# Designing a minibinder against a bacterial GrpB family protein

The target is a bacterial GrpB family protein.

Target sequence: MTDSPSPIVIEPSNPNWLILFQSEAALIQSVIGSYITSIEHIGSTAVPGLAAKPVIDILIGVQRVADSPLFLPPLTALGYIYRPEFESELPERRYLLKMKDGKHTHHLHIVESTTQFFRKELAFRDYLRMHPETAEAYATLKYELAKKFGSDRAGYTDAKTAFIQDVLGKTTQ

Starting binder sequence: MKPDEELTPEERRDRERAFRALALNRLIKERFGEDGDGREERERYAAETMAKLGVTQEEFDDYVDSRDSY

Computed backbone of the complex, before any changes:
Amino acid sequence: MTDSPSPIVIEPSNPNWLILFQSEAALIQSVIGSYITSIEHIGSTAVPGLAAKPVIDILIGVQRVADSPLFLPPLTALGYIYRPEFESELPERRYLLKMKDGKHTHHLHIVESTTQFFRKELAFRDYLRMHPETAEAYATLKYELAKKFGSDRAGYTDAKTAFIQDVLGKTTQ
Amino acid sequence: MKPDEELTPEERRDRERAFRALALNRLIKERFGEDGDGREERERYAAETMAKLGVTQEEFDDYVDSRDSY
């Protein structure tokens, strides 16, 4: 049996996502806390009431991303897989993922706290937290796109771009 | 980002795989746009192009997911 692409699954908002974030943030703090300026829950799982793929996105602000040879090995000891190849598109970010039973459970986005990446991720999250009608529109869009694209993750992700850009535009006003 | 001369062979291979995944994503968008019409045709094209580029489905999905942080 050949390995088929997995369908995109959007789940209803789950209060356990906050607990999963808090538990993982505590582990990360315990092993690399001296490098960290902040640990933030980001992405759709960080917005109460918002349906999402059940993967916990964690934004880690560090003093210097150049310290990554020192802070990445302790993270890989926690089971994170470091993906240096994605730096070609985002040289300011270090990206790691954690898996369980063949599925992604956590994504780490590590940047310096002064970066535009850091500001935009928090601005998007905070806007949706403050505007429930926009968060509901985003949930509706994600359900529609998951149905339309099935396992086509690139199509799903690209089709969200206009919505994301519109929200981000509102955060600069 | 490290200069090329500072990369280990494995790091260089990984960067090349990411470039090929980016190229695949751009080729799909160029041919089909972002609207998603023709899902089965798009998926067939993607699979054929992955084979030509030497990119696995898992590698492509991981690249795409790494950009889906919102």

Every structure, outcome and binding effect described here is a computational prediction rather than a measurement.

## Step 1

Q: What does Arg39→Leu do in the binder's second helix?

A: It is computed to be neutral, so the starting design remains the reference, the best so far. Leucine rests against the target's Phe149 as arginine did, suggesting that this contact needs no charge.

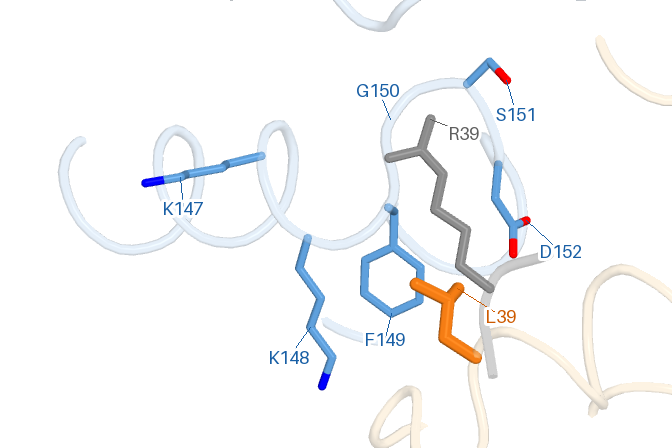
Arg39→Leu near the target's Phe149, with the old side chain gray, the new one orange and target residues blue. Each close-up shows one of several predicted models, with close polar atoms joined by dashes; the description keeps to bonds found in a majority of the models.

## Step 2

Q: How do Asp62→Thr, Tyr63→Arg and Ser66→Arg fare in the third helix?

A: They are far inferior by the score and are dropped. In the reference, Asp62 pairs with the target's Arg83 and hydrogen-bonds to His104, Tyr63 lies against Phe86, and Ser66 fits beside Phe86 and Tyr95. The variant cannot be placed reliably. Lost charge pairing and crowding are plausible causes, but cannot be separated.

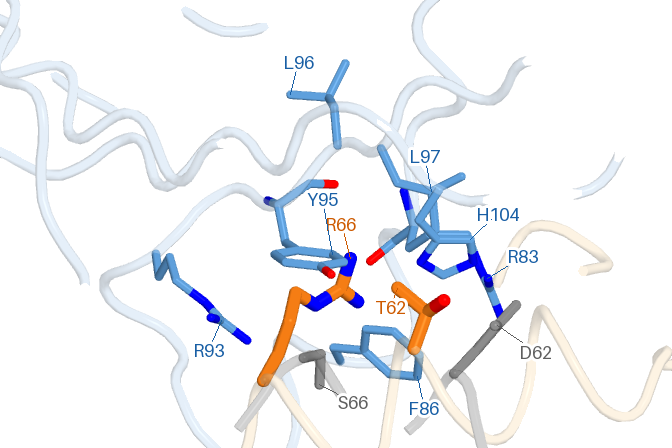
Ser66→Arg and Asp62→Thr laid onto the earlier pose, near the target's Arg83, Phe86 and Tyr95.

## Step 3

Q: What about Ala18→Phe in the first helix with Gln57→Pro in the third?

A: The score is essentially level, and the reference stays. Alanine touched only the target's Glu85, while phenylalanine also reaches Phe86, Ser88 and Glu89. Pro57 extends its contact from the target's Pro5 to Asp3 and Ser4. However, the binder's Phe19, Leu22 and Tyr63 lose contacts, perhaps cancelling these gains.

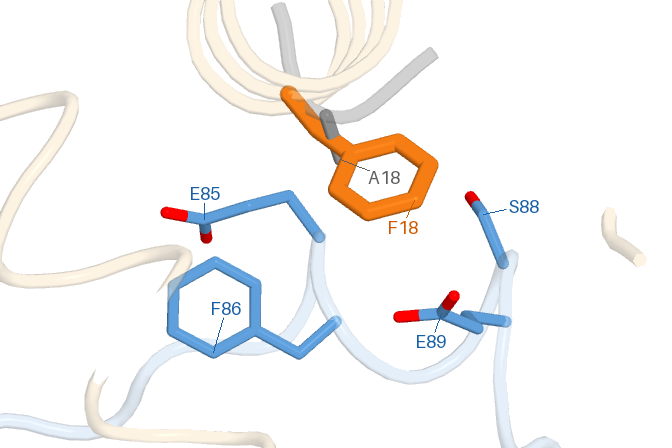
Ala18→Phe beside the target's Glu85, Phe86, Ser88 and Glu89.

## Step 4

Q: Does Arg39→Lys make a difference?

A: No real change is computed, and arginine stays. Lysine also lies against the target's Phe149, so the carbon portion of any of the three side chains seems sufficient.

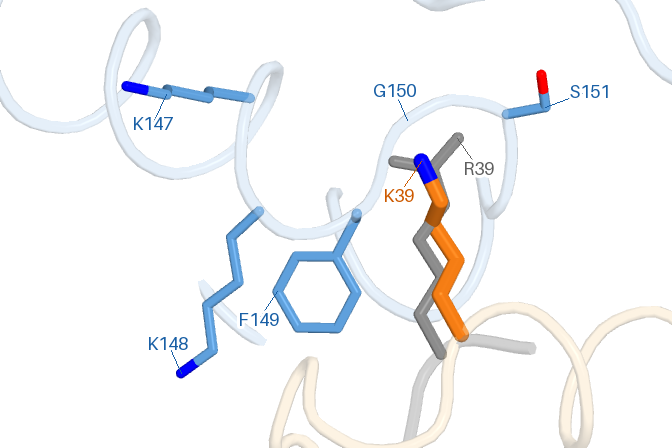
Arg39→Lys near the target's Lys148 and Phe149.

## Step 5

Q: What does Ala18→Phe do alone?

A: It is computed to be favorable and becomes the reference. The ring covers the target's Glu85, Phe86 and Glu89, probably burying surface that alanine cannot reach. Elsewhere, the binder's Lys29 gains a salt bridge to the target's Asp158. In hindsight, Pro57, a residue that often strains helices, may have masked the benefit in step 3.

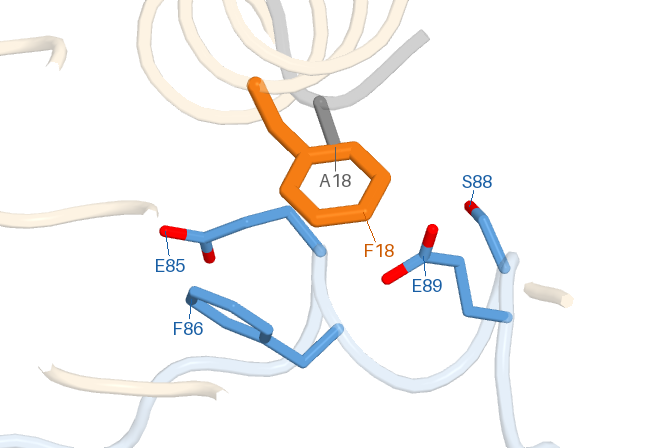
Ala18→Phe with the target's Glu85, Phe86 and Glu89.

## Step 6

Q: How do Phe18→Asn, Leu22→Trp and Asp61→Glu compare with the reference?

A: The set is inferior by the score and is discarded. Asn18 hydrogen-bonds to the target's Glu89 and the backbone of Glu85, while Trp22 only grazes Glu89, which leucine contacted well. Glu61 adds bonds to the target's Ser6 and Arg153. The new polar contacts may not repay the lost nonpolar packing.

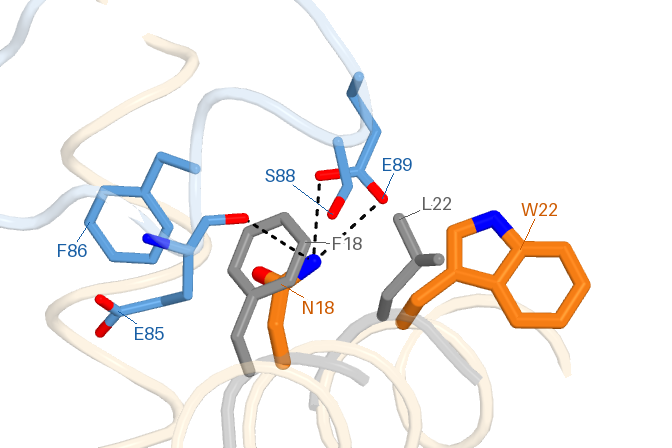
Phe18→Asn and Leu22→Trp near the target's Glu85, Phe86 and Glu89.

## Step 7

Q: What follows from Arg42→Asp in the second helix?

A: This reversal is computed to be unfavorable, so arginine is kept. Arg42 formed salt bridges with the target's Asp152 and Asp158, whereas aspartate holds no lasting contact and is probably repelled by that acidic patch. The binder's Phe18 also slips off the target's Glu85 and Phe86.

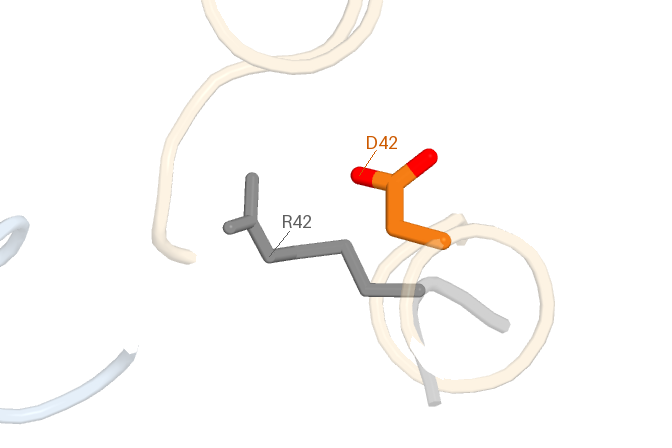
Arg42→Asp with the old binder laid onto the new pose, and no target residue close enough to draw.

## Step 8

Q: What happens with Asp14→Glu and Phe18→Asn in the first helix, plus Arg39→Asn?

A: The variant is inferior by the score and is set aside. Glu14 still puts a negative charge near the target's Glu85. Asn18 retains only Glu85 among the ring's partners. Asn39 keeps a backbone hydrogen bond to the target's Lys148 but loses Phe149. Either asparagine could be responsible.

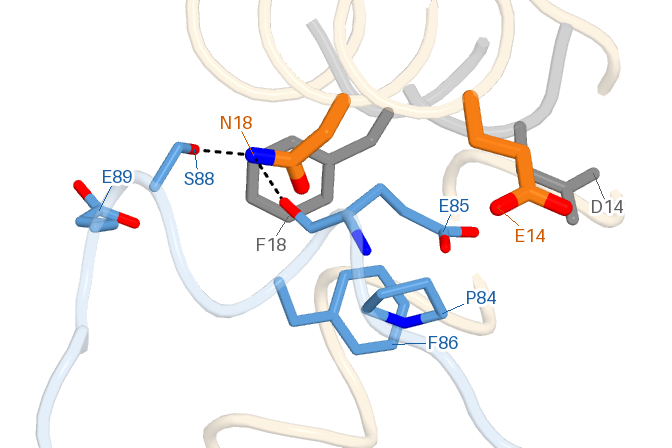
Phe18→Asn and Asp14→Glu near the target's Glu85 and Phe86.

## Step 9

Q: And Phe18→Asn with Tyr70→Val at the binder's C-terminus?

A: The pair is computed to be strongly unfavorable and is not kept. Tyr70 nestled among the target's Glu121, Phe124, Ile164 and Leu168, but the shorter valine misses Glu121 and Leu168. Asn18 still touches the target's Glu85 and Phe86. Since the other Asn18 variants lose less, an underfilled pocket probably adds to the cost.

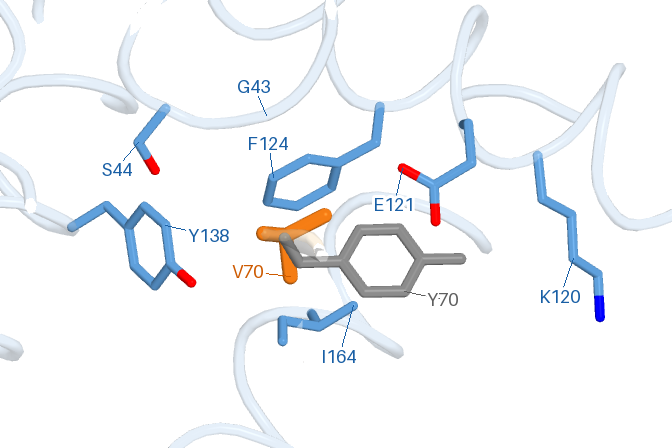
Tyr70→Val among the target's Glu121, Phe124, Tyr138 and Ile164.

## Step 10

Q: What comes of Glu43→Phe in the second helix with Glu58→Arg and Val64→Asn in the third?

A: They are inferior by the score, leaving the reference unchanged. Phe43 gains packing against the target's Pro5, Ser151 and Asp152, and previously unengaged position 58 makes a backbone hydrogen bond to Asp3. Asn64 meets the target's Arg153 and Ala154 as valine did. Burying a polar amide may be costly, but the contacts give no clear explanation.

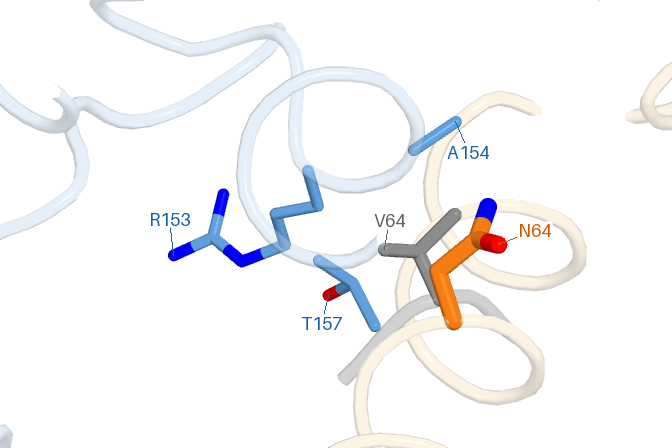
Val64→Asn beside the target's Arg153, Ala154 and Thr157.

## Step 11

Q: How do Glu11→Leu in the first helix and Met50→Phe in the second perform?

A: The pair is superior by the score and becomes the reference. The pose shifts, and Leu11 settles against the target's Glu85, Glu87 and Ser88, where glutamate had no stable contact. Removing a negative charge should suit this acidic stretch. Neither residue at position 50 engages the target, though an effect through the binder's fold remains possible.

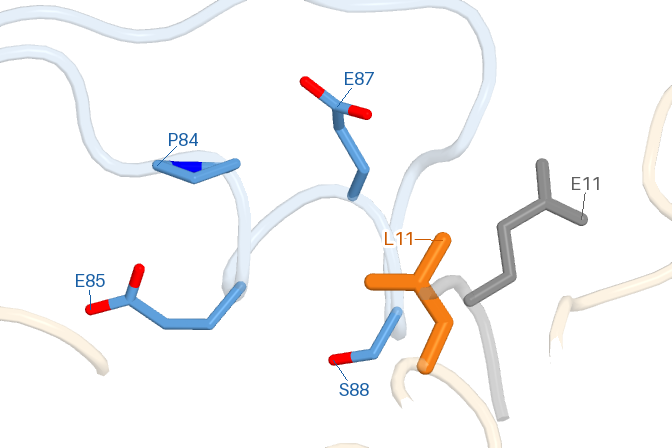
Glu11→Leu near the target's Glu85, Glu87 and Ser88, with the old binder laid onto the new pose.

## Step 12

Q: What is the effect of Arg15→Thr in the first helix with Glu58→Phe?

A: It is computed to be highly unfavorable, and both are dropped. Thr15 makes a backbone hydrogen bond to the target's Ser88, which arginine only brushed, and position 58 remains unengaged. The binder's Leu11 loses its hold on the target's Glu85, Glu87 and Ser88. That, and less positive charge near these glutamates, may explain the decline.

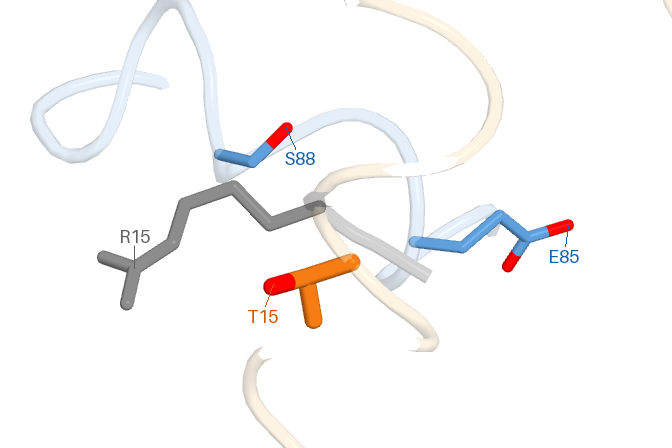
Arg15→Thr near the target's Glu85 and Ser88, with the old binder laid onto the new pose.

## Step 13

Q: What does Leu22→Arg do in the first helix?

A: The score hardly moves, so leucine stays. Leucine only skimmed the target's Ala154, while arginine forms a salt bridge with Asp158. The binder's Lys29 meanwhile loses its bridge to the target's Asp152, so one ion pair may simply replace another.

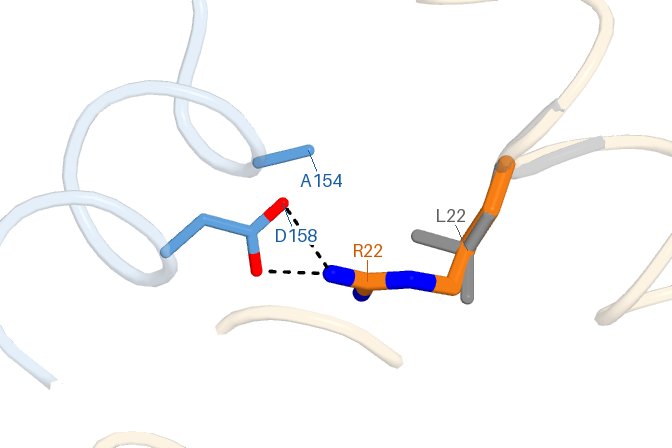
Leu22→Arg near the target's Ala154 and Asp158.

## Step 14

Q: How about Phe18→Leu and Asn25→Tyr in the first helix, with Glu34→Ala in the following loop?

A: Together they are computed to be neutral and are not adopted. Leu18 preserves packing on the target's Glu85 and Phe86, hinting that nonpolar bulk may suffice. Tyr25 keeps the hydrogen bond to the target's Asp152 and adds contact with Ala154, while Ala34 gives up a faint touch on Lys148. The binder's Leu11 disengages, possibly offsetting any gain.

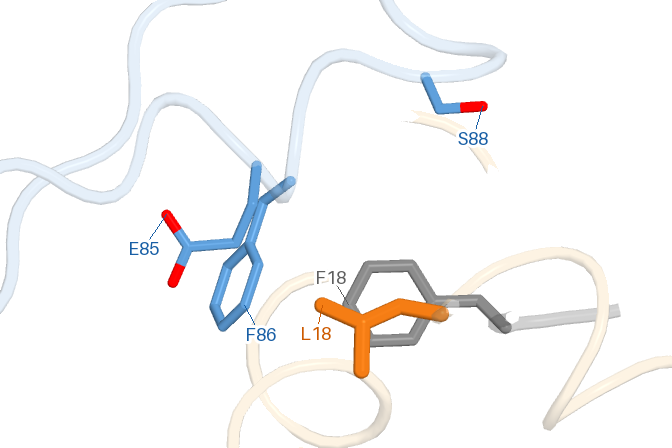
Phe18→Leu beside the target's Glu85, Phe86 and Ser88.

## Step 15

Q: What does Ser69→Arg change in the C-terminal loop?

A: By the score, very little, and the reference holds. Serine's hydrogen bond to the target's Glu121 becomes a salt bridge, with added packing on His109 and Phe117. Repulsion from the target's nearby Arg93 may counter this.

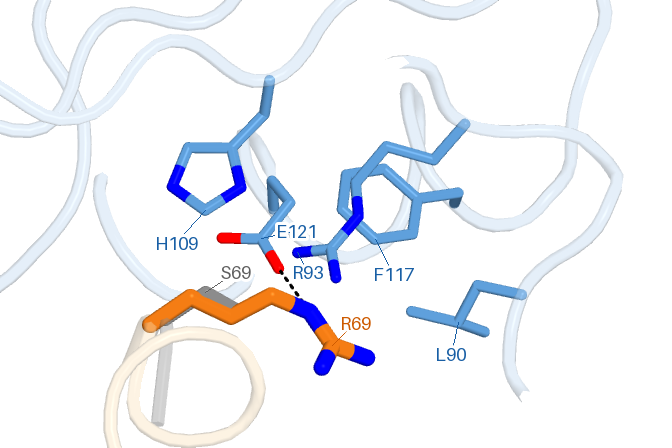
Ser69→Arg among the target's Arg93, His109, Phe117 and Glu121.

## Step 16

Q: What results from Phe19→Arg and Lys29→Met in the first helix, with Ser69→Glu?

A: The combination is computed to be favorable and is carried forward. Arg19 forms a salt bridge with the target's Glu89, where phenylalanine had become idle. Met29 trades a bridge to the target's Asp152 for packing, and the binder's Arg26 pairs with the target's Asp158. Glu69 lies against the target's Phe117 and Glu121, despite sharing the latter's charge. The new ion pairs are plausible contributors, though no substitution is isolated.

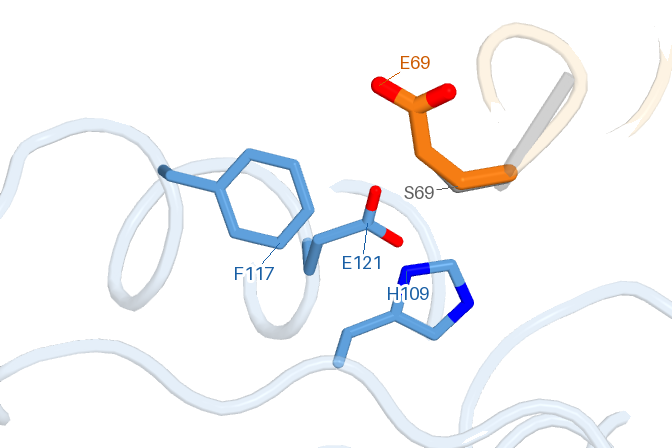
Ser69→Glu near the target's His109, Phe117 and Glu121.

## What the predictions favor

The best design, from step 16, carries Glu11→Leu, Ala18→Phe, Phe19→Arg, Lys29→Met, Met50→Phe and Ser69→Glu. It is far superior to the start by the score, with a confidently predicted interface.

Final sequence: MKPDEELTPELRRDRERFRRALALNRLIMERFGEDGDGREERERYAAETFAKLGVTQEEFDDYVDSRDEY

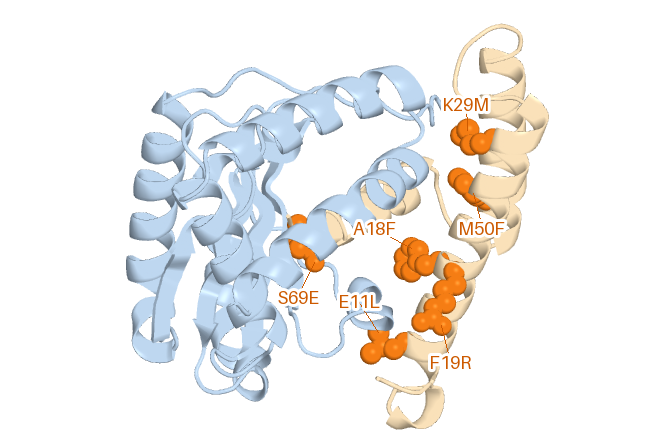
The final complex, with the target pale blue, the binder pale orange and side chains that differ from the start as orange spheres.

Along the target's acidic stretch from Glu85 to Glu89, the predictions favor nonpolar bulk at binder positions 11 and 18, accompanied by arginines at 15 and 19. Phe18 has the most direct support, as it helps on its own.

The binder's third helix and tail appear to be the anchor. Asp62, Asp65 and Asp68 complement the target's Arg83, Lys53, Arg153 and Lys160. Binder Tyr63 and the small Ser66 fit against the target's Phe86, Val64 meets Ala154, and the large Tyr70 fills the pocket by Phe124, Ile164 and Leu168. Position 39 tolerates leucine or lysine in the starting design.

The predictions argue against an acid at binder position 42, near the target's Asp152 and Asp158. With less certainty, because the substitutions come in groups, they also discourage asparagine at 18, threonine at 15, a small residue at 70, and altering positions 62, 63 and 66 together.